Researcher: The target is a toxin from Pseudomonadota: MSYSLSKKAEEDIIAIYLEGASQFGTRQADHYHQKLEEAFRFLADNPEAARQRTELNPPVRVHPFKSHIILYTANEKGEVFIVRIRHGHEDWIK

The starting antibody Fv, numbered sequentially along each chain, is: VH: QVQLVQSGAEVKKPGASVKVSCKASGYTFTSYLLHWVRQAPGQGLEWIGYINPEDGNPYYNQKFKNRVTMTRDTSTSTAYMELSRLRSEDTAVYYCARPPVSDYYTDKLEEIWGQGTTLTVSS VL: DIQMTQSPSSLSASVGDRVTITCKASQSVSTHYVSLLNWYQQKPGKAPKLLIYAASILKSGVPSRFSGSGSGTDFTLTISPVQAEDFATYYCQQTLDNPWTFGAGTKLELK

Predicted starting complex, target first:
């Protein structure tokens, strides 16, 4: 199965990289990105790994990843769409 | 409010050493790497390395490894770069810089450069 | 080390022109998701100023006449229309790998 990224998710990925590089250097930022990519592939292979959060608007699935959360959807064909990657703070519920 | 203020201009003879300071204010000094970059007259920018102010560990461009030492003092929020065995080719403006981070109040990425420290090496 | 080749080394333009500056990396400066390529503007006697990061994202407060594009090894900075305050030297920089490296610069001179 494959996945795709929203424009905002692409921007989120860049911001996460730059913050990590600024705090810990590019080696650590690159490692974090490699693990983030592995998480996206895991979701693509397991589209229903997280339950759909119907209490959210729009409804999304929420998958924890280290200090962040991955917000995604899956269609009836199991195609995964990464909507956002947010910091693990509760503000993602908006 | 976030700023990096560097020490003043230096004139040195070949073979001497110089120590440039960079005082940080307006942010948590120990949370971010601090980079050093130089620019010879009429030339481009050259990366020297960085220091992690939390633990004091540096990373040097190999070109400078045997001549550069980066240190910091967390009590004064000040980073230092020392270059030894100076040559005329070391004549340059030396900058400290913090990589872009989100400004907590404006939610914007901010990259901050010191004003530069001019080093002249001449006999 | 990743070498950054920037062209042209200098160029002249009139106010209102469209100018294009290129930057070529000796190897890819992109991850799967991010191109680690910055563009800086530097005026005489001043520190460099970040214009564009991640190859194409305009830093807040930078005029929209600046734009960046490209991925992998080939990158472009475009200024359209050029204004009088754009007289400066422009540098690309890669931050994918240590040592961080800059292009040699492109001096934009107004006619």
């Amino acid at each position: 199965m494959s996945y795709s990224l929203s424009k905002k998710a692409e921007e989120d990925i860049i911001a996460i990289y730059l913050e990590g590089a600024s705090q810990f250097g590019t080696r650590q930022a690159d490692h974090y990105h490699q693990k983030l990519e592995e998480a996206f592939r895991f979701l693509a292979d397991n589209p229903e790994a997280a339950r759909q959060r119907t209490e959210l608007n729009p409804p999304v699935r929420v998958h924890p990843f280290k200090s962040h959360i991955i917000l995604y959807t899956a269609n009836e064909k199991g195609e995964v769409f990464i909507v956002r990657i947010r910091h693990g703070h509760e503000d993602w519920i908006k | 409010q976030v700023q990096l203020v560097q020490s003043g201009a230096e004139v040195k003879k070949p073979g001497a050493s110089v120590k440039v300071s960079c005082k940080a204010s307006g942010y948590t000094f120990t949370s971010y790497l601090l980079h050093w970059v130089r620019q010879a007259p009429g030339q481009g920018l050259e990366w020297i390395g960085y220091i992690n102010p939390e633990d004091g560990n540096p990373y040097y461009n190999q070109k400078f490894k045997n001549r550069v030492t980066m240190t910091r003092d967390t009590s004064t929020s000040t980073a230092y770069m020392e270059l030894s065995r100076l040559r005329s080719e070391d004549t340059a403006v030396y900058y400290c810089a913090r990589p872009p981070v989100s400004d907590y109040y404006t939610d914007k990425l901010e990259e901050i450069w010191g004003q530069g420290t001019t080093l002249t090496v001449s006999s | 080390d990743i070498q950054m080749t920037q062209s042209p080394s200098s160029l002249s333009a009139s106010v209102g022109d469209r100018v294009t500056i290129t930057c070529k990396a000796s190897q890819s400066v992109s991850t799967h998701y991010v191109s680690l390529l910055n563009w800086y503007q530097q005026k005489p006697g001043k520190a460099p100023k970040l214009l564009i990061y991640a190859a194409s994202i305009l830093k807040s407060g930078v005029p929209s006449r600046f734009s960046g594009s490209g991925s992998g090894t080939d990158f472009t900075l475009t200024i359209s229309p050029v204004q009088a305050e754009d007289f400066a030297t422009y540098y690309c920089q890669q931050t994918l790998d240590n040592p961080w490296t800059f292009g040699a610069g492109t001096k934009l001179e107004l006619k």

Modeller: All structures and outcomes here are a structural model's predictions, plausible but unverified by measurement.

Researcher: What does light-chain threonine 31 to glycine do?

Modeller: The predicted effect is negative. Thr31 only grazes toxin Asp30, and the mutant cannot be placed reliably. So faint a contact explains little, though glycine may loosen the loop.

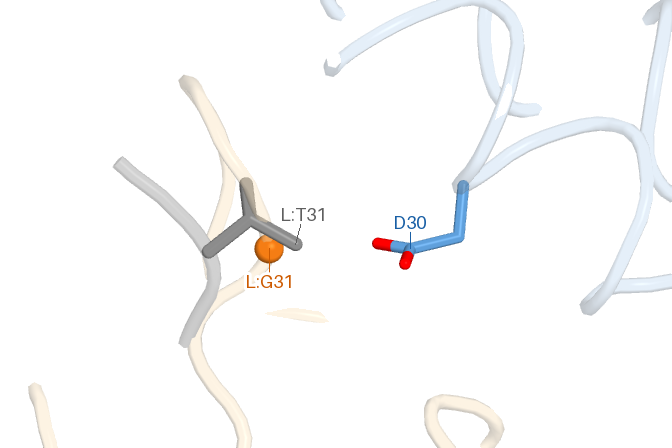
Light-chain threonine 31 to glycine near toxin Asp30, with the old side chain gray, the new residue orange and the toxin blue. These views use one predicted model apiece and draw its polar contacts as dashes; the text follows the consensus of the predictions, so the two can differ.

Researcher: And light-chain tyrosine 33 to isoleucine?

Modeller: The predicted effect is neutral, so the start remains the incumbent. Tyrosine hydrogen-bonds to toxin Tyr3 and lies against Leu5, Ile13, Glu37 and Phe40. Isoleucine instead meets toxin Tyr17 and His33 in a shifted pose. Light-chain Thr31 gains a hydrogen bond to toxin Tyr17 while heavy-chain Leu33 loses its backbone bond to toxin Ser22, so gains and losses may cancel.

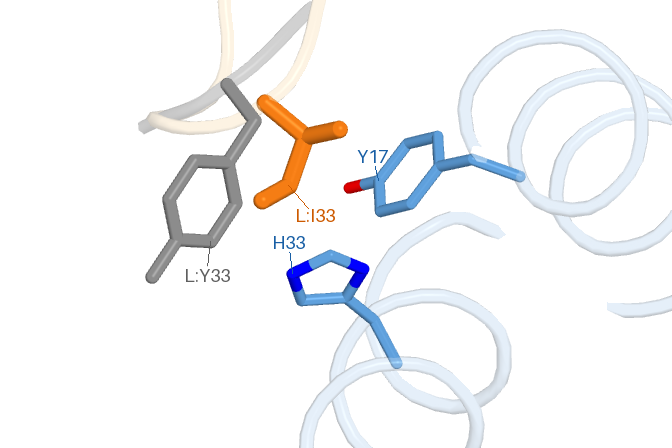
Light-chain tyrosine 33 to isoleucine, with toxin Tyr17 and His33.

Researcher: What about heavy-chain proline 100 to threonine with light-chain tyrosine 33 to leucine?

Modeller: That pair has a negative predicted effect. It removes proline's faint contact with toxin Leu18 and Ser22 along with tyrosine's aromatic packing, and no dependable pose emerges. Either mutation could be responsible.

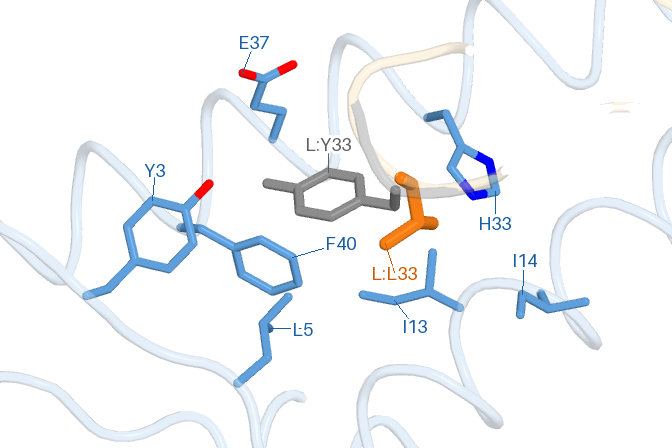
Light-chain tyrosine 33 to leucine, near toxin Tyr3, Leu5, Ile13, Glu37 and Phe40.

Researcher: Heavy-chain proline 100 to glycine and serine 102 to aspartate?

Modeller: The prediction is negative, with no trustworthy pose. Ser102 brushes toxin Glu19, so aspartate may bring like charges together, while glycine may make CDR-H3 too flexible.

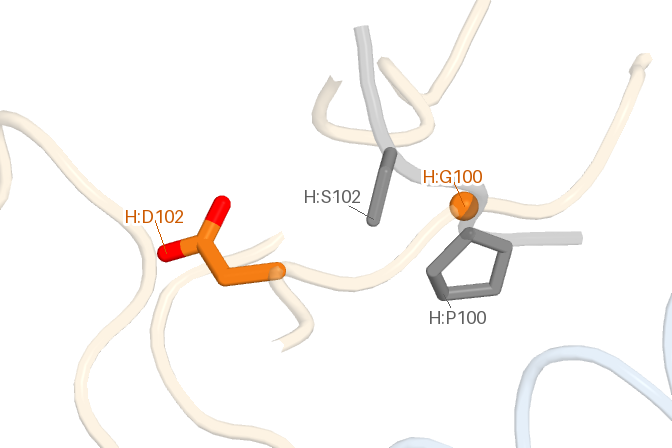
Heavy-chain proline 100 to glycine and serine 102 to aspartate, with no toxin residue close enough to draw.

Researcher: How about heavy-chain leucine 33 to aspartate with light-chain leucine 96 to lysine?

Modeller: Their predicted effect is negative, and the placement is uncertain. Heavy-chain Leu33 rests against toxin Ser22 and Gln23, where partly burying a charge could be costly. Light-chain Leu96 only skims toxin Tyr17 and Thr26, but its share cannot be separated.

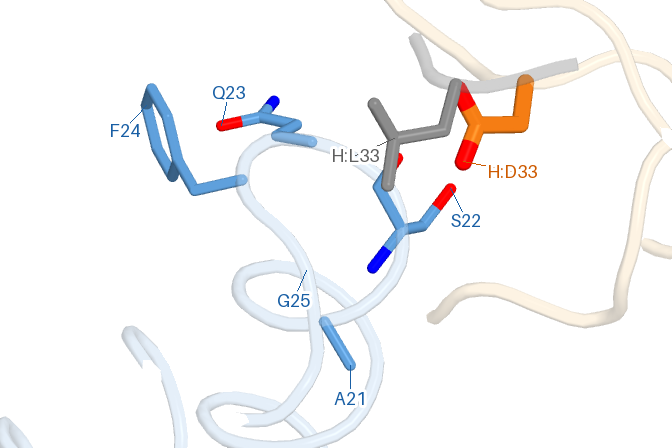
Heavy-chain leucine 33 to aspartate, beside toxin Ala21 through Gly25.

Researcher: Heavy-chain tyrosine 32 to threonine, plus light-chain tyrosine 53 to phenylalanine and leucine 96 to lysine?

Modeller: Together they are predicted to be neutral, and the incumbent stays. Threonine keeps tyrosine's contact with toxin Ser22 but loses Gln23, while phenylalanine still covers toxin Leu18. Lysine adds a salt bridge to toxin Asp30 and a backbone hydrogen bond to Thr26, without a net benefit for the mutant.

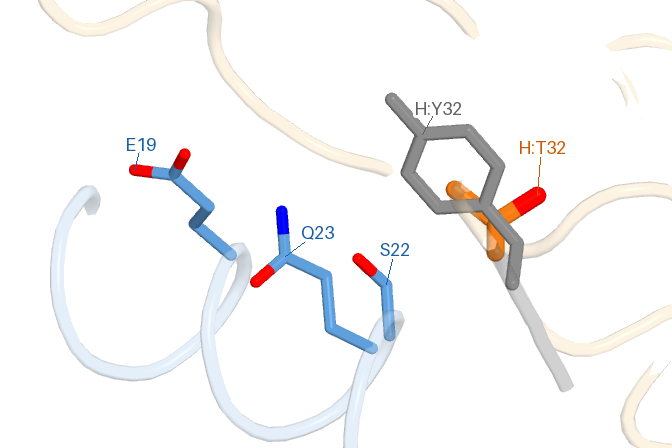
Heavy-chain tyrosine 32 to threonine, with toxin Glu19, Ser22 and Gln23.

Researcher: What of heavy-chain leucine 33 to asparagine with light-chain tyrosine 33 to valine?

Modeller: The predicted effect is strongly positive, and this mutant becomes the incumbent. Where leucine could hydrogen-bond only through its backbone, asparagine bonds its side chain to the backbone of toxin Ser22, and its own backbone to Gln23. The pose shifts, and valine leaves tyrosine's patch to sit against toxin Tyr17 and His33. Light-chain Thr31 also gains a hydrogen bond to toxin Tyr17. A short amide and a compact hydrophobic group seem to suit this arrangement, though neither earns the credit alone.

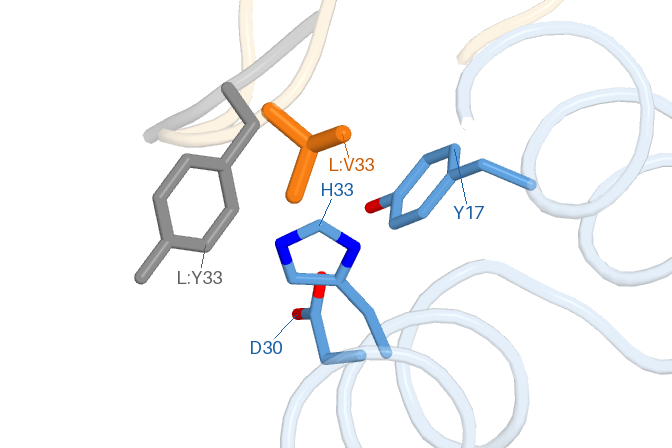
Light-chain tyrosine 33 to valine, with toxin Tyr17, Asp30 and His33.

Researcher: Then heavy-chain asparagine 33 to glutamine?

Modeller: This has a large negative predicted effect. The hydrogen bonds to toxin Ser22 and Gln23 vanish, leaving a glancing contact with Ser22, and light-chain Trp100 loses its packing there. The amide is unchanged, so the extra methylene probably spoils its position.

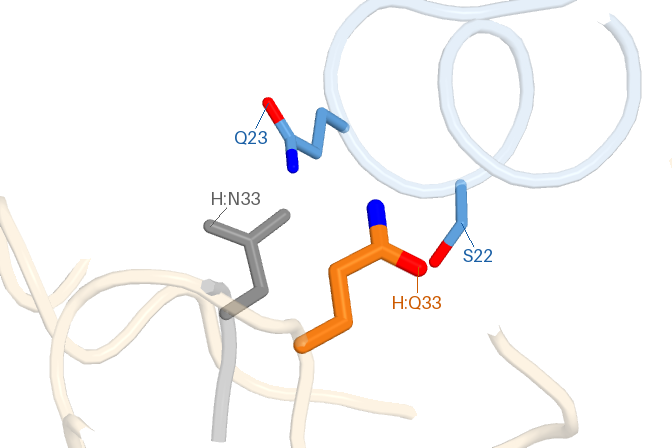
Heavy-chain asparagine 33 to glutamine, with toxin Ser22 and Gln23.

Researcher: Heavy-chain serine 31 to glycine and valine 101 to proline, with light-chain tyrosine 53 to phenylalanine?

Modeller: The prediction is strongly negative, without a reliable pose. In the incumbent, serine's backbone bonds to toxin Gln23, valine contacts toxin Glu19 and tyrosine covers toxin Leu18. Proline may distort CDR-H3, but its effect is not isolated.

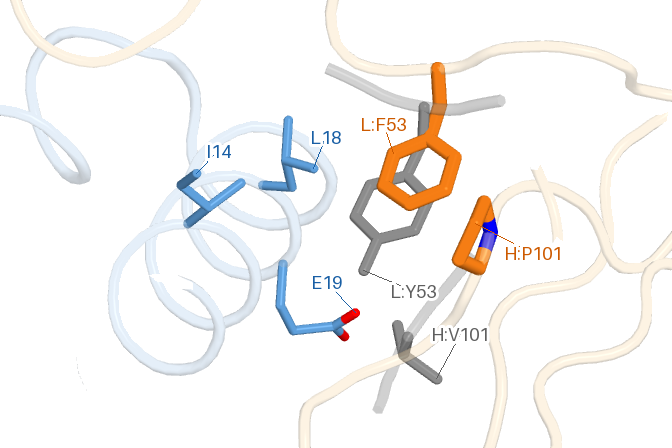
Light-chain tyrosine 53 to phenylalanine and heavy-chain valine 101 to proline, with toxin Ile14, Leu18 and Glu19.

Researcher: What does light-chain threonine 31 to arginine do?

Modeller: Its predicted effect is sharply negative. Threonine both hydrogen-bonds to toxin Tyr17 and nestles against it, whereas the mutant has no convincing placement. Arginine may be too long for that space.

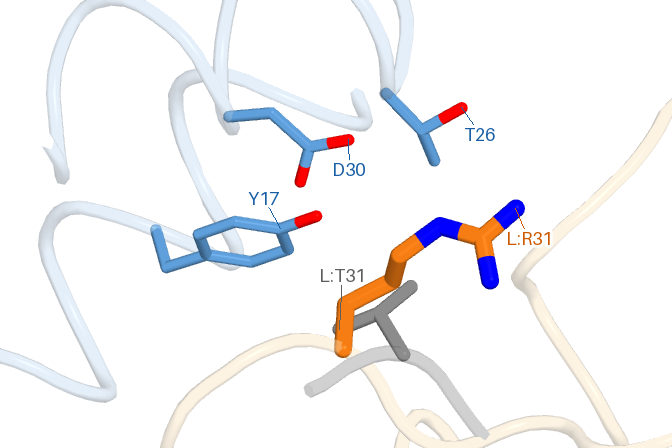
Light-chain threonine 31 to arginine, with toxin Tyr17, Thr26 and Asp30.

Researcher: Heavy-chain serine 102 to phenylalanine and aspartate 107 to glycine, with light-chain valine 33 to tyrosine?

Modeller: A large negative effect is predicted, and the pose is unresolved. Serine hardly reaches toxin Ala15, but aspartate forms salt bridges with toxin Arg84 and Arg86, despite the like charge of nearby Asp12. Losing those bridges could hurt, as could crowding tyrosine into valine's place against toxin Tyr17 and His33.

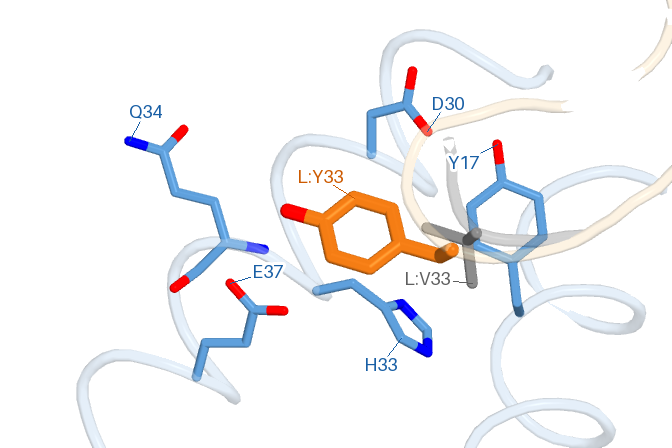
Light-chain valine 33 to tyrosine, near toxin Tyr17, His33 and Glu37.

Researcher: And light-chain valine 33 to threonine alone?

Modeller: The predicted effect is strongly negative, with no dependable placement. Threonine has nearly valine's shape but swaps a methyl for a hydroxyl, which suggests that the spot against toxin Tyr17 and His33 needs a nonpolar surface.

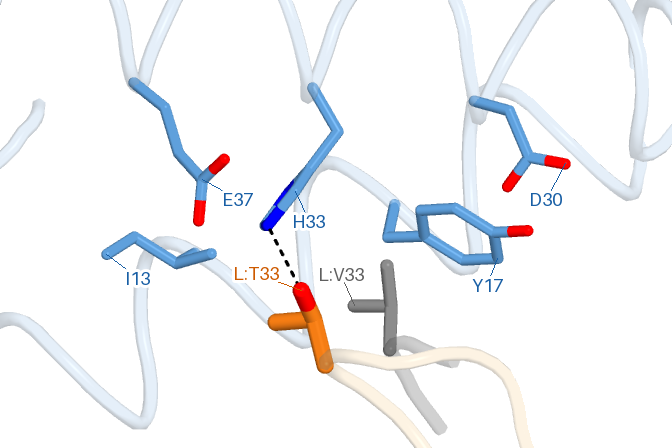
Light-chain valine 33 to threonine, near toxin Ile13, Tyr17 and His33.

Researcher: What about heavy-chain serine 31 to glycine, serine 102 to glycine and leucine 109 to valine?

Modeller: These come out negative in the prediction. Gly31 keeps the backbone bond to toxin Gln23, Gly102 still grazes toxin Ala15, and Val109 meets that alanine more fully than leucine does. Light-chain Val34 loses its packing against toxin Leu18, but the contacts offer no clear explanation.

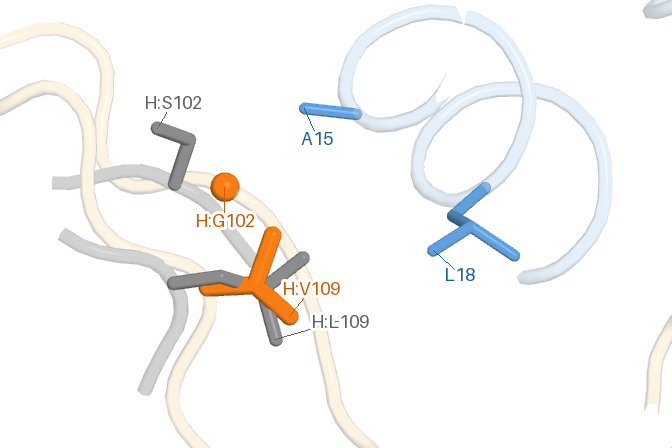
Heavy-chain leucine 109 to valine and serine 102 to glycine, with toxin Ala15 and Leu18.

Researcher: Heavy-chain proline 100 to leucine?

Modeller: The predicted effect is positive, making this the incumbent. Proline has no steady toxin contact in this pose, while leucine just reaches toxin Leu18. A little hydrophobic contact or a changed loop shape may help, though the contact is too faint to settle it.

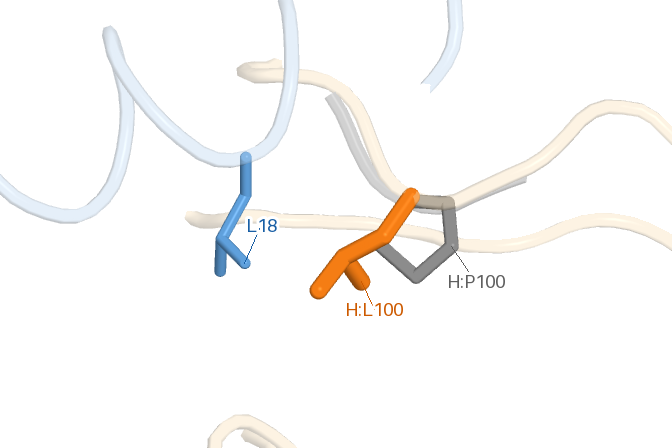
Heavy-chain proline 100 to leucine, with toxin Leu18.

Researcher: And heavy-chain proline 99 to histidine?

Modeller: Here the predicted effect is strongly negative. Both residues skim toxin Ser22, and histidine also brushes Gln23. Heavy-chain Ser102 gains hydrogen bonds to toxin Glu19, but heavy-chain Val101 loses its packing there, and heavy-chain Asp107 loses a salt bridge to toxin Lys8. This proline probably holds CDR-H3 in shape.

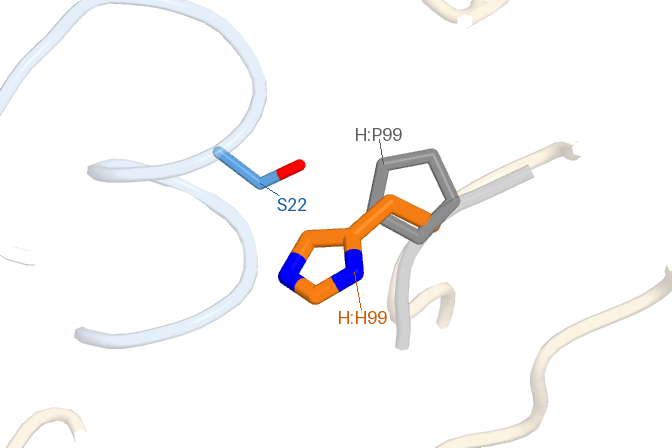
Heavy-chain proline 99 to histidine, with toxin Ser22.

Researcher: Heavy-chain serine 102 to leucine, with light-chain threonine 31 to glycine and leucine 96 to tyrosine?

Modeller: The combination has a positive predicted effect and becomes the incumbent. Tyrosine lies against toxin Thr26, which leucine only grazes, and bonds to it through the backbone. Glycine gives up threonine's bond to toxin Tyr17, but the backbone of light-chain His32 now bonds to toxin Tyr17 and Asp30. Heavy-chain Leu102, like serine, stays peripheral, here near toxin Glu19 and Arg86. Glycine alone is negative in the starting design, so either its effect depends on context or its partners outweigh it.

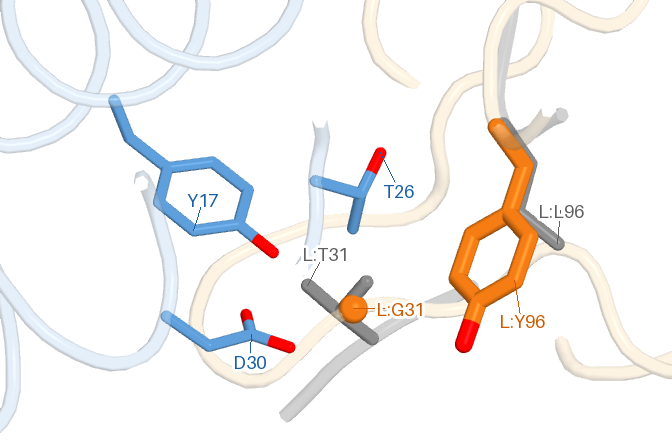
Light-chain threonine 31 to glycine and leucine 96 to tyrosine, with toxin Tyr17, Thr26 and Asp30.

Researcher: Which design is best overall?

Modeller: This incumbent, with a confidently modelled interface and a strongly positive predicted effect relative to the start. It carries heavy-chain Asn33, Leu100 and Leu102, and light-chain Gly31, Val33 and Tyr96: VH: QVQLVQSGAEVKKPGASVKVSCKASGYTFTSYNLHWVRQAPGQGLEWIGYINPEDGNPYYNQKFKNRVTMTRDTSTSTAYMELSRLRSEDTAVYYCARPLVLDYYTDKLEEIWGQGTTLTVSS VL: DIQMTQSPSSLSASVGDRVTITCKASQSVSGHVVSLLNWYQQKPGKAPKLLIYAASILKSGVPSRFSGSGSGTDFTLTISPVQAEDFATYYCQQTYDNPWTFGAGTKLELK

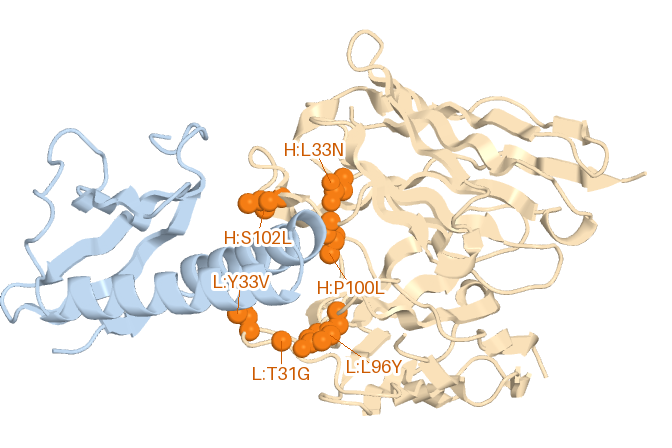
The final complex, with the toxin pale blue, the antibody pale orange and side chains that differ from the start as orange spheres.

Researcher: What does this toxin want from a binder?

Modeller: Most clearly, the predictions favor a short amide at heavy-chain 33, bonding to the backbone of toxin Ser22 and Gln23, and a compact nonpolar side chain at light-chain 33, against toxin Tyr17 and His33. Light-chain Val34, Leu36, Tyr53 and Ile57 cover the helical face formed by toxin Ile14, Tyr17, Leu18 and Ala21. In CDR-H3, heavy-chain Pro99 and Leu100 are preferred. Heavy-chain Asp107, facing toxin Lys8, Arg84 and Arg86, and light-chain Tyr96, on toxin Thr26, also look useful, though only combined mutations support them.

The predictions disfavor a longer amide at heavy-chain 33, histidine at heavy-chain 99, polar threonine at light-chain 33 and arginine at light-chain 31.